# Tuning a nanobody against a glutaredoxin domain-containing protein

The target was a glutaredoxin domain-containing protein from the Microgenomates group.

Target sequence: MVTIYQGEWCPYCKHVRDWIAENLNDIPLVFISVPHDRSERIKLKEISGQVFVPTLIDEETKTIIPDDDDKIIEYLSKKFRDKSPESRDKEFKEGDSRSIT

Starting nanobody, numbered sequentially: QVQLQESGGGLVQAGGSLRLSCAASGTIDDIVEMGWYRQAPGKERELVAGILSSDYTRYADSVKSRFTISRDNAKNTVYLQMNSLKPEDTAVYYCAARRFLSPGFDYWGQGTQVTVSS

Co-folded model of the target and the binder:
Amino acid sequence: MVTIYQGEWCPYCKHVRDWIAENLNDIPLVFISVPHDRSERIKLKEISGQVFVPTLIDEETKTIIPDDDDKIIEYLSKKFRDKSPESRDKEFKEGDSRSIT
Amino acid sequence: QVQLQESGGGLVQAGGSLRLSCAASGTIDDIVEMGWYRQAPGKERELVAGILSSDYTRYADSVKSRFTISRDNAKNTVYLQMNSLKPEDTAVYYCAARRFLSPGFDYWGQGTQVTVSS
Repeated sequence: MVTIYQGEWCPYCKHVRDWIAENLNDIPLVFISVPHDRSERIKLKEISGQVFVPTLIDEETKTIIPDDDDKIIEYLSKKFRDKSPESRDKEFKEGDSRSIT
Repeated sequence: QVQLQESGGGLVQAGGSLRLSCAASGTIDDIVEMGWYRQAPGKERELVAGILSSDYTRYADSVKSRFTISRDNAKNTVYLQMNSLKPEDTAVYYCAARRFLSPGFDYWGQGTQVTVSS
């Protein structure tokens, strides 16, 4: 389960959402909208130790990436683009010169 | 069980520097954050700095720009570089570790004294 704490008004959050819309299909992700008031982001502070967004949490890998849209995008790309069924199919060897990513 | 061993405390003049170390051992797979708390006599314990397994760092406002937390993944060791020390930094410094999704720090070291003289 991958969860992204975010706000609709936040341009860094929009960067993550736009990248997802353009690059990932059929990948279930959970988005949690945070209050505007940072002091009211109780759950986010408990689990990540901070209140800024976007923040990614991956329960499978026990990963927390706070407050860095570029790192979040890089993580999502490695987890879902590099391991997608289509990407894996392109990486299967038919001869000696191919590699597995 | 996780064991935390601090080192590097001591007496230093104001304006000086110290580097604290904390080595973690035991069942550390579930640790998502390591950090430093401090407690002066008669005061509540306060977070000084923390570092997540993703290398995200956080600092108390009172130490930001003066203290730097870092990690050596190969040694499971966290460091606190303390520069421009002030008498107000005098405290027992505790290493602490937090499990994934825990609301607080679950494991604690015995503490190391830092004393900053004017």

Every structure and binding outcome here was computed, and none was measured.

## Contacts in CDR3 and CDR2

The first mutant, F100I, altered a CDR3 phenylalanine that lay against target Ile57, Glu59, Lys62, Thr63 and Ile64. It scored far below the starting design, which remained the baseline for comparison. No reliable bound arrangement emerged, suggesting that a branched aliphatic chain could not cover this largely β-strand surface as the flat ring had.

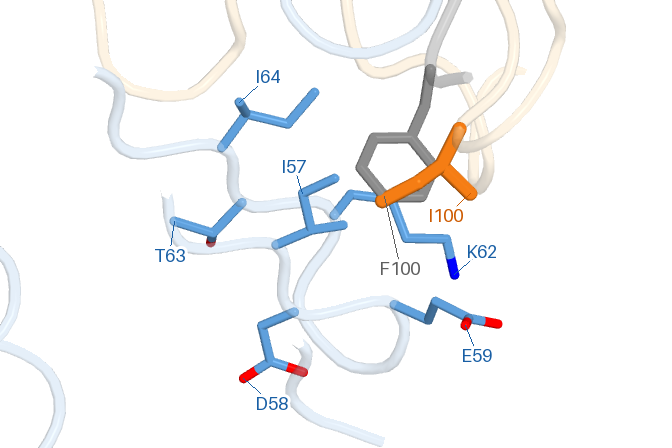
F100I, with the old side chain gray, the new one orange and target residues, including Ile57 and Ile64, blue. Here and below, any dashes link polar atoms that lie close in one sampled model; the text follows the consensus of the predictions, so the two can differ.

In CDR2, R58K replaced an arginine that rested on target Gly49 and hydrogen-bonded to its backbone. Predicted binding was weaker, and the nanobody's placement became uncertain. Lysine preserved the charge, so arginine's longer reach or hydrogen-bonding geometry probably mattered.

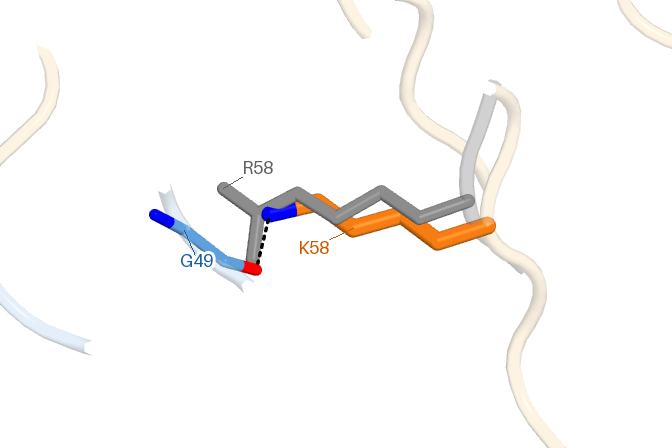
R58K beside target Gly49.

The replacement L52F enlarged a CDR2 residue that touched target Ile64 and Pro66. This mutant scored above the baseline and took its place. The new ring contacted only Pro66, but the surrounding interface shifted: binder Ser54, Tyr56 and Leu101 gained contacts with target Ile65, Asp67 and Ile57, respectively. Meanwhile, binder Asp30 lost its salt bridge to target Lys62, and target Ile64 lost both its contact with binder Val32 and its backbone hydrogen bond with binder Ser54. The benefit may have come from this overall resettling.

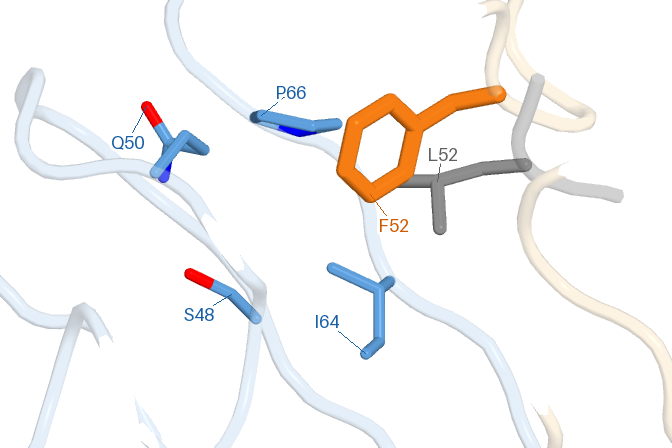
L52F with target Ser48, Gln50, Ile64 and Pro66.

Binder Arg98, changed in R98N, had originally hydrogen-bonded to the backbone of target Ile47 but now only grazed Glu46 and Gly49. Predicted binding was much weaker with asparagine, and the complex could not be modelled with confidence. Arginine's sparse contacts did not explain so large a loss.

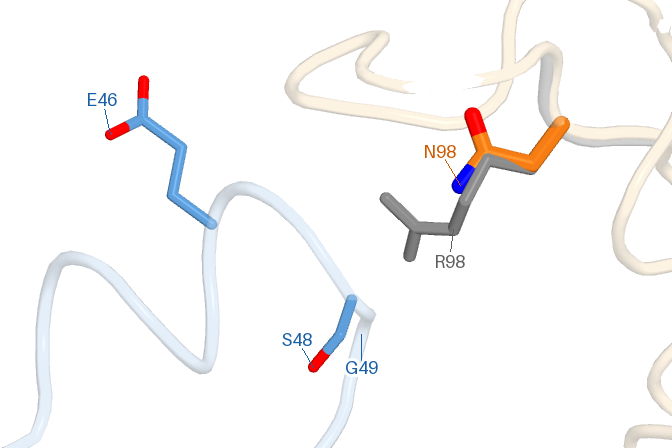
R98N near target Glu46, Ser48 and Gly49.

L101K put a positive charge in place of the CDR3 leucine lying against target Ile57. Predicted binding became stronger, and the replacement was carried forward. Lys101 contacted target Ile47 and formed a salt bridge with Glu59 while resting against it. Lysine probably suited this mixed surface because its hydrocarbon stem could meet the isoleucine while its amino group paired with the acid.

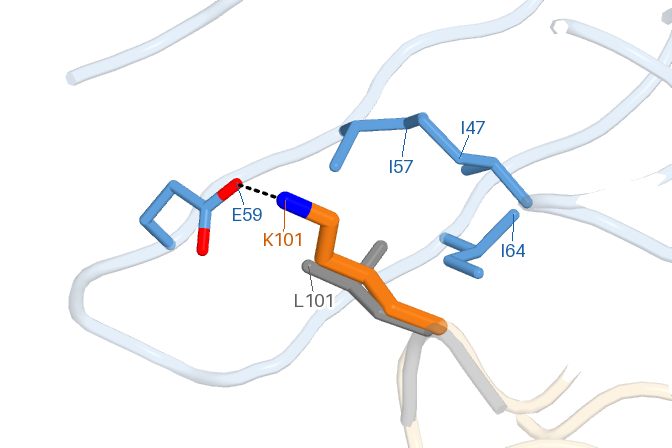
L101K among target Ile47, Ile57, Glu59 and Ile64.

Back in CDR2, Y56W exchanged the tyrosine touching target Pro66 and Asp67 for tryptophan. The mutant scored above the baseline, making L52F/Y56W/L101K the new one. Trp56 kept those contacts, reached Gln50 and the target's own Phe52, and hydrogen-bonded to Asp67. The indole likely helped by combining a broader surface with a hydrogen-bond donor.

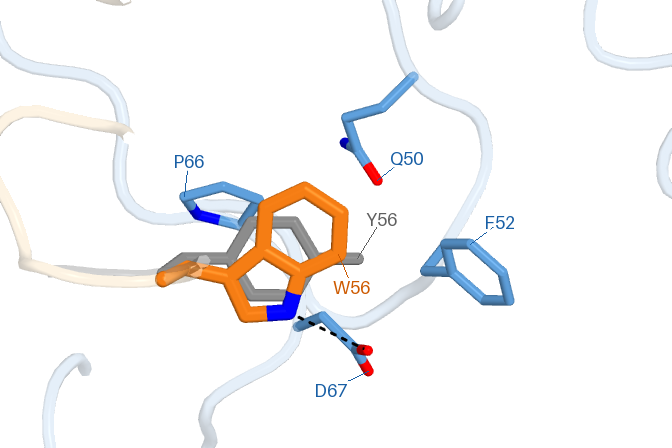
Y56W with target Gln50, Phe52, Pro66 and Asp67.

## CDR3 beside target residues 46 to 49

R98E reversed the charge of binder Arg98, which at this stage only brushed target Ser48 and Gly49. The result fell far below the baseline, with no dependable model of the complex. Repulsion from target acids such as Glu46 was possible, although the earlier loss with neutral asparagine suggested that removing arginine was costly in itself.

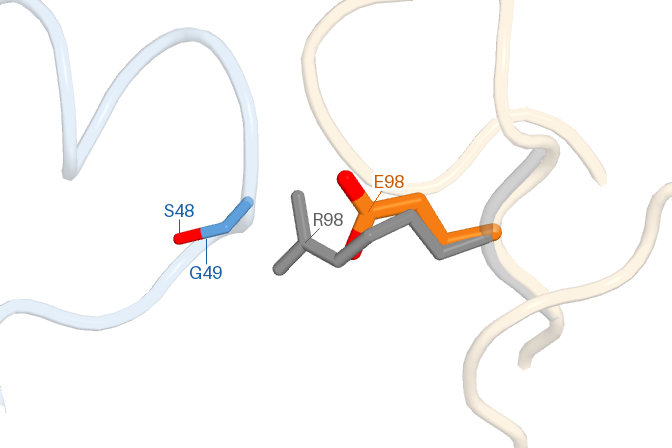
R98E laid onto the earlier design's pose, near target Ser48 and Gly49.

The S102Q mutant lengthened a CDR3 serine that made marginal contact with target Glu46 and Ile47. Its predicted binding was weaker. Glutamine skimmed the same residues without adding an interaction, so the contacts left the decline unexplained.

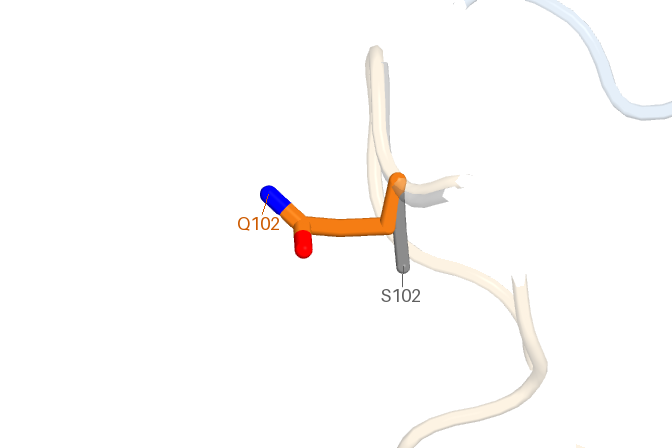
S102Q, with no target residue close enough to be drawn.

## Around target Gly49 and Pro66

W56V placed valine where binder Trp56 had spanned target Gln50, Phe52, Pro66 and Asp67. Predicted binding was far weaker. Valine touched only target Pro66 and Lys71, and binder Phe100 lost contact with target Thr63. Binder Ser54 recovered its hydrogen bond to the backbone of target Ile64, but this apparently could not offset the missing indole surface and its bond to Asp67.

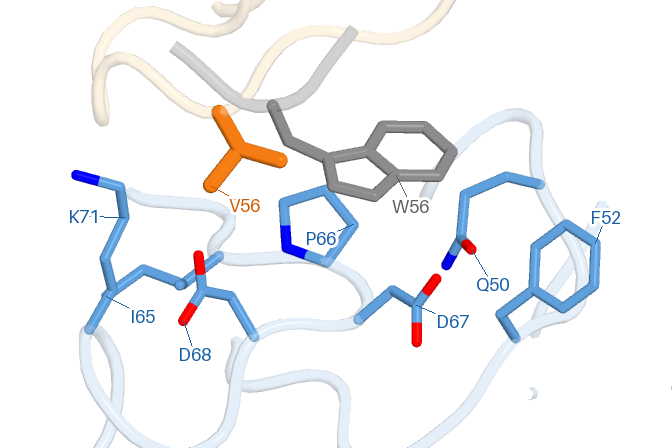
W56V with target residues including Gln50, Phe52, Pro66, Asp67 and Lys71.

With R98W, an aromatic ring replaced the binder arginine at the fringe of target Ser48 and Gly49. The mutant scored far below the baseline. Tryptophan settled against both residues, yet binder Phe100 and Pro103 lost their respective contacts with target Thr63 and Glu46. Together with the asparagine and glutamate mutants, this suggested that arginine contributed through its charge or by supporting the shape of CDR3.

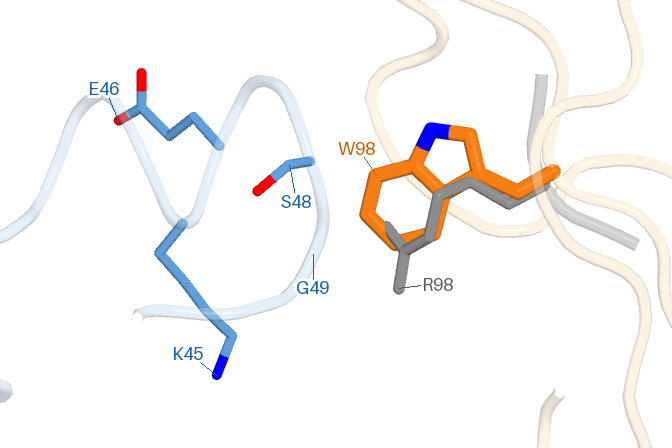
R98W near target Lys45, Glu46, Ser48 and Gly49.

## CDR2 along target residues 64 to 67

S54D introduced an acid at binder Ser54, which sat against target Ile65. Much weaker predicted binding followed, even though Asp54 kept that contact and gained a backbone-mediated hydrogen bond with target Lys71. The contacts did not account for the loss, but a carboxylate may have been costly to shield from water here.

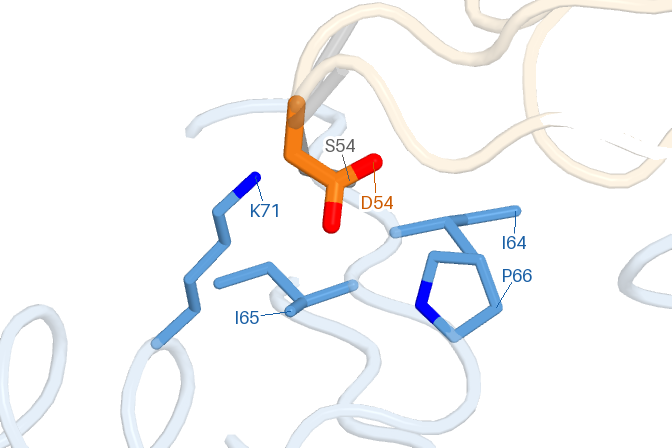
S54D with target Ile64, Ile65, Pro66 and Lys71.

In W56F, phenylalanine replaced the binder tryptophan that covered target Gln50, Phe52 and Pro66 and hydrogen-bonded to Asp67. This mutant also scored far below the baseline. The smaller ring still touched Gln50, Pro66 and Asp67, but lacked the hydrogen bond and no longer reached target Phe52. Aromatic character alone seemed insufficient.

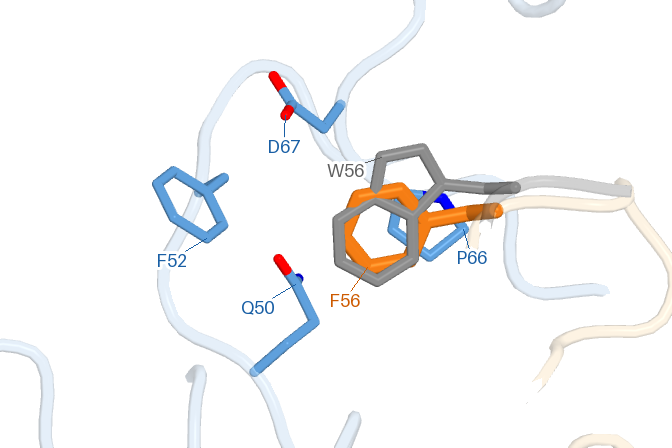
W56F beside target Gln50, Phe52, Pro66 and Asp67.

S54G removed the side chain of the binder serine next to target Ile65. Predicted binding weakened sharply. Gly54 lost that contact and only grazed target Lys71, so reduced packing, perhaps with a more flexible loop, was a plausible cause.

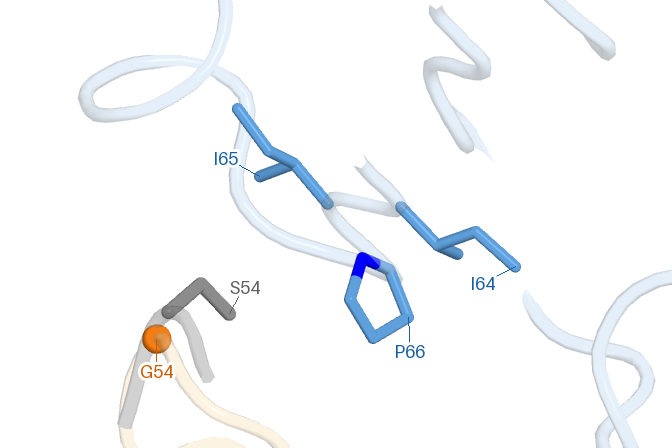
S54G near target Ile64, Ile65 and Pro66.

F52G removed the ring of binder Phe52, which in the current baseline touched target Ile64 as well as Pro66. The mutant ranked far below the baseline and could not be placed reliably on the target. Given that phenylalanine had also outscored leucine, this position appeared to reward hydrophobic bulk.

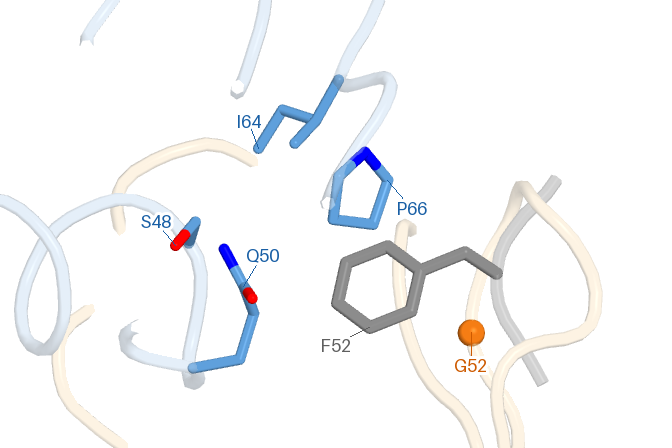
F52G with target Ser48, Gln50, Ile64 and Pro66.

The replacement W56L offered an aliphatic chain to the target patch of Gln50, Phe52, Pro66 and Asp67, where binder Trp56 had lain. Predicted binding was much weaker, and the bound orientation was uncertain. Like valine and phenylalanine, leucine was hydrophobic but had neither the indole's breadth nor its donor, a likely reason for their shared outcome.

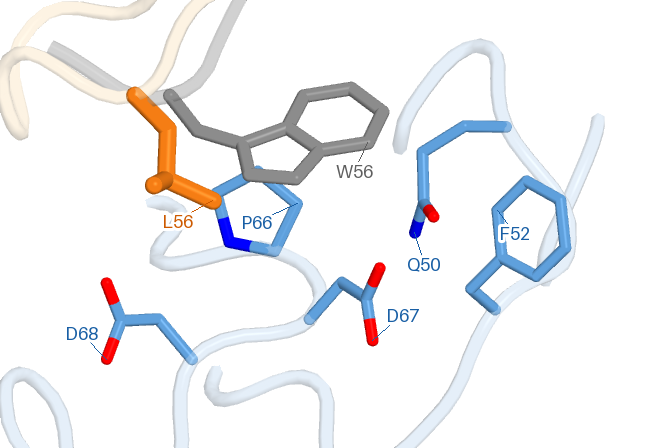
W56L among target Gln50, Phe52, Pro66, Asp67 and Asp68.

## The target's strand surface

F100T put a small polar residue in place of the binder ring covering target Ile57, Glu59 and Lys62 through Ile64. It scored far below the baseline and gave no trustworthy complex. Threonine, β-branched like the earlier isoleucine, probably could not span the strands.

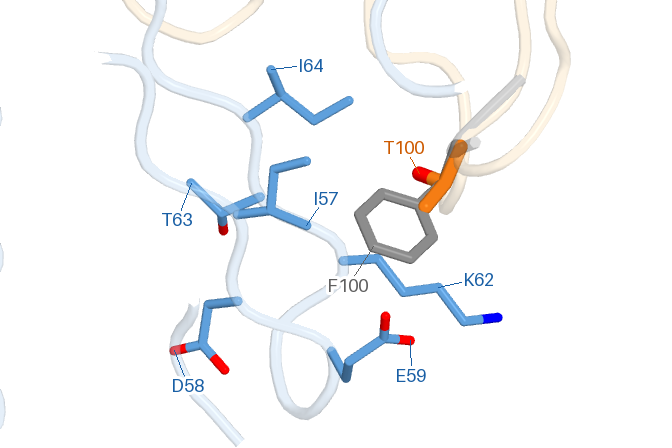
F100T laid onto the earlier design's pose, with target Ile57 to Glu59 and Lys62 to Ile64.

S54V exchanged the binder serine beside target Ile65 for a branched, nonpolar residue. Predicted binding was weaker, though the drop was smaller than with aspartate or glycine. Val54 still met Ile65, but binder Val32 lost the contact it had regained with target Ile64, and binder Trp56 lost its hydrogen bond to target Asp67. The site seemed to favor a small, uncharged side chain, with extra bulk disturbing other contacts.

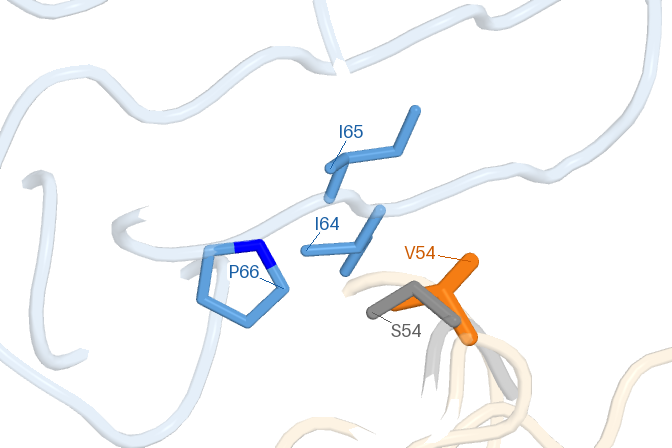
S54V beside target Ile64, Ile65 and Pro66.

F100H substituted an imidazole for the binder's phenyl ring over target Ile57, Glu59 and Lys62 through Ile64. The mutant scored far below the baseline, and its position on the target was left in doubt. Histidine was flat but smaller and more polar, suggesting that this site needed size and hydrophobicity as well as a ring.

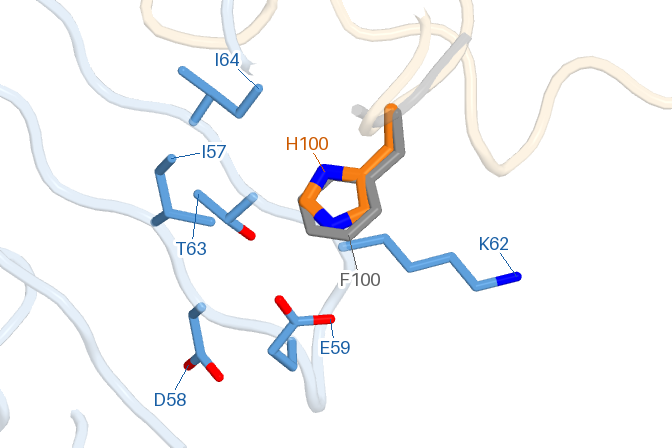
F100H laid onto the earlier design's pose, with target residues including Ile57, Glu59 and Ile64.

## The complete interface

The best design was L52F/Y56W/L101K. It scored far above the starting nanobody, and its interface was predicted with confidence.

Final sequence: QVQLQESGGGLVQAGGSLRLSCAASGTIDDIVEMGWYRQAPGKERELVAGIFSSDWTRYADSVKSRFTISRDNAKNTVYLQMNSLKPEDTAVYYCAARRFKSPGFDYWGQGTQVTVSS

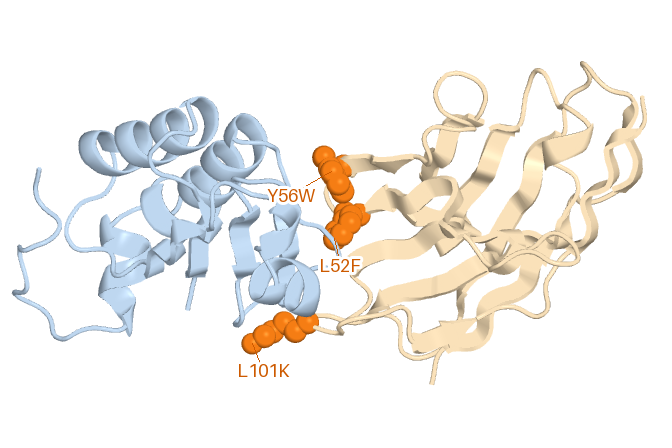
The final complex, with the target pale blue, the binder pale orange and side chains that differ from the start as orange spheres.

The predictions favored a binder with large aromatic side chains over the target's strands and adjoining loops. Binder Phe100 covered the surface around target Ile57 and Ile64, binder Phe52 met Ile64 and Pro66, and binder Trp56 extended from target Gln50 and Phe52 to a hydrogen bond with Asp67. Around these rings, they favored binder Lys101 to pair with target Glu59, binder Arg58 to bond to the backbone of target Gly49, and a compact serine at binder position 54 against target Ile65.

They disfavored smaller side chains at the aromatic positions, lysine at 58, glutamine at 102, and an acid, a branched chain or glycine at 54. Every replacement tried at binder Arg98 also greatly weakened predicted binding, so the predictions favored keeping that arginine despite how little of the target it touched.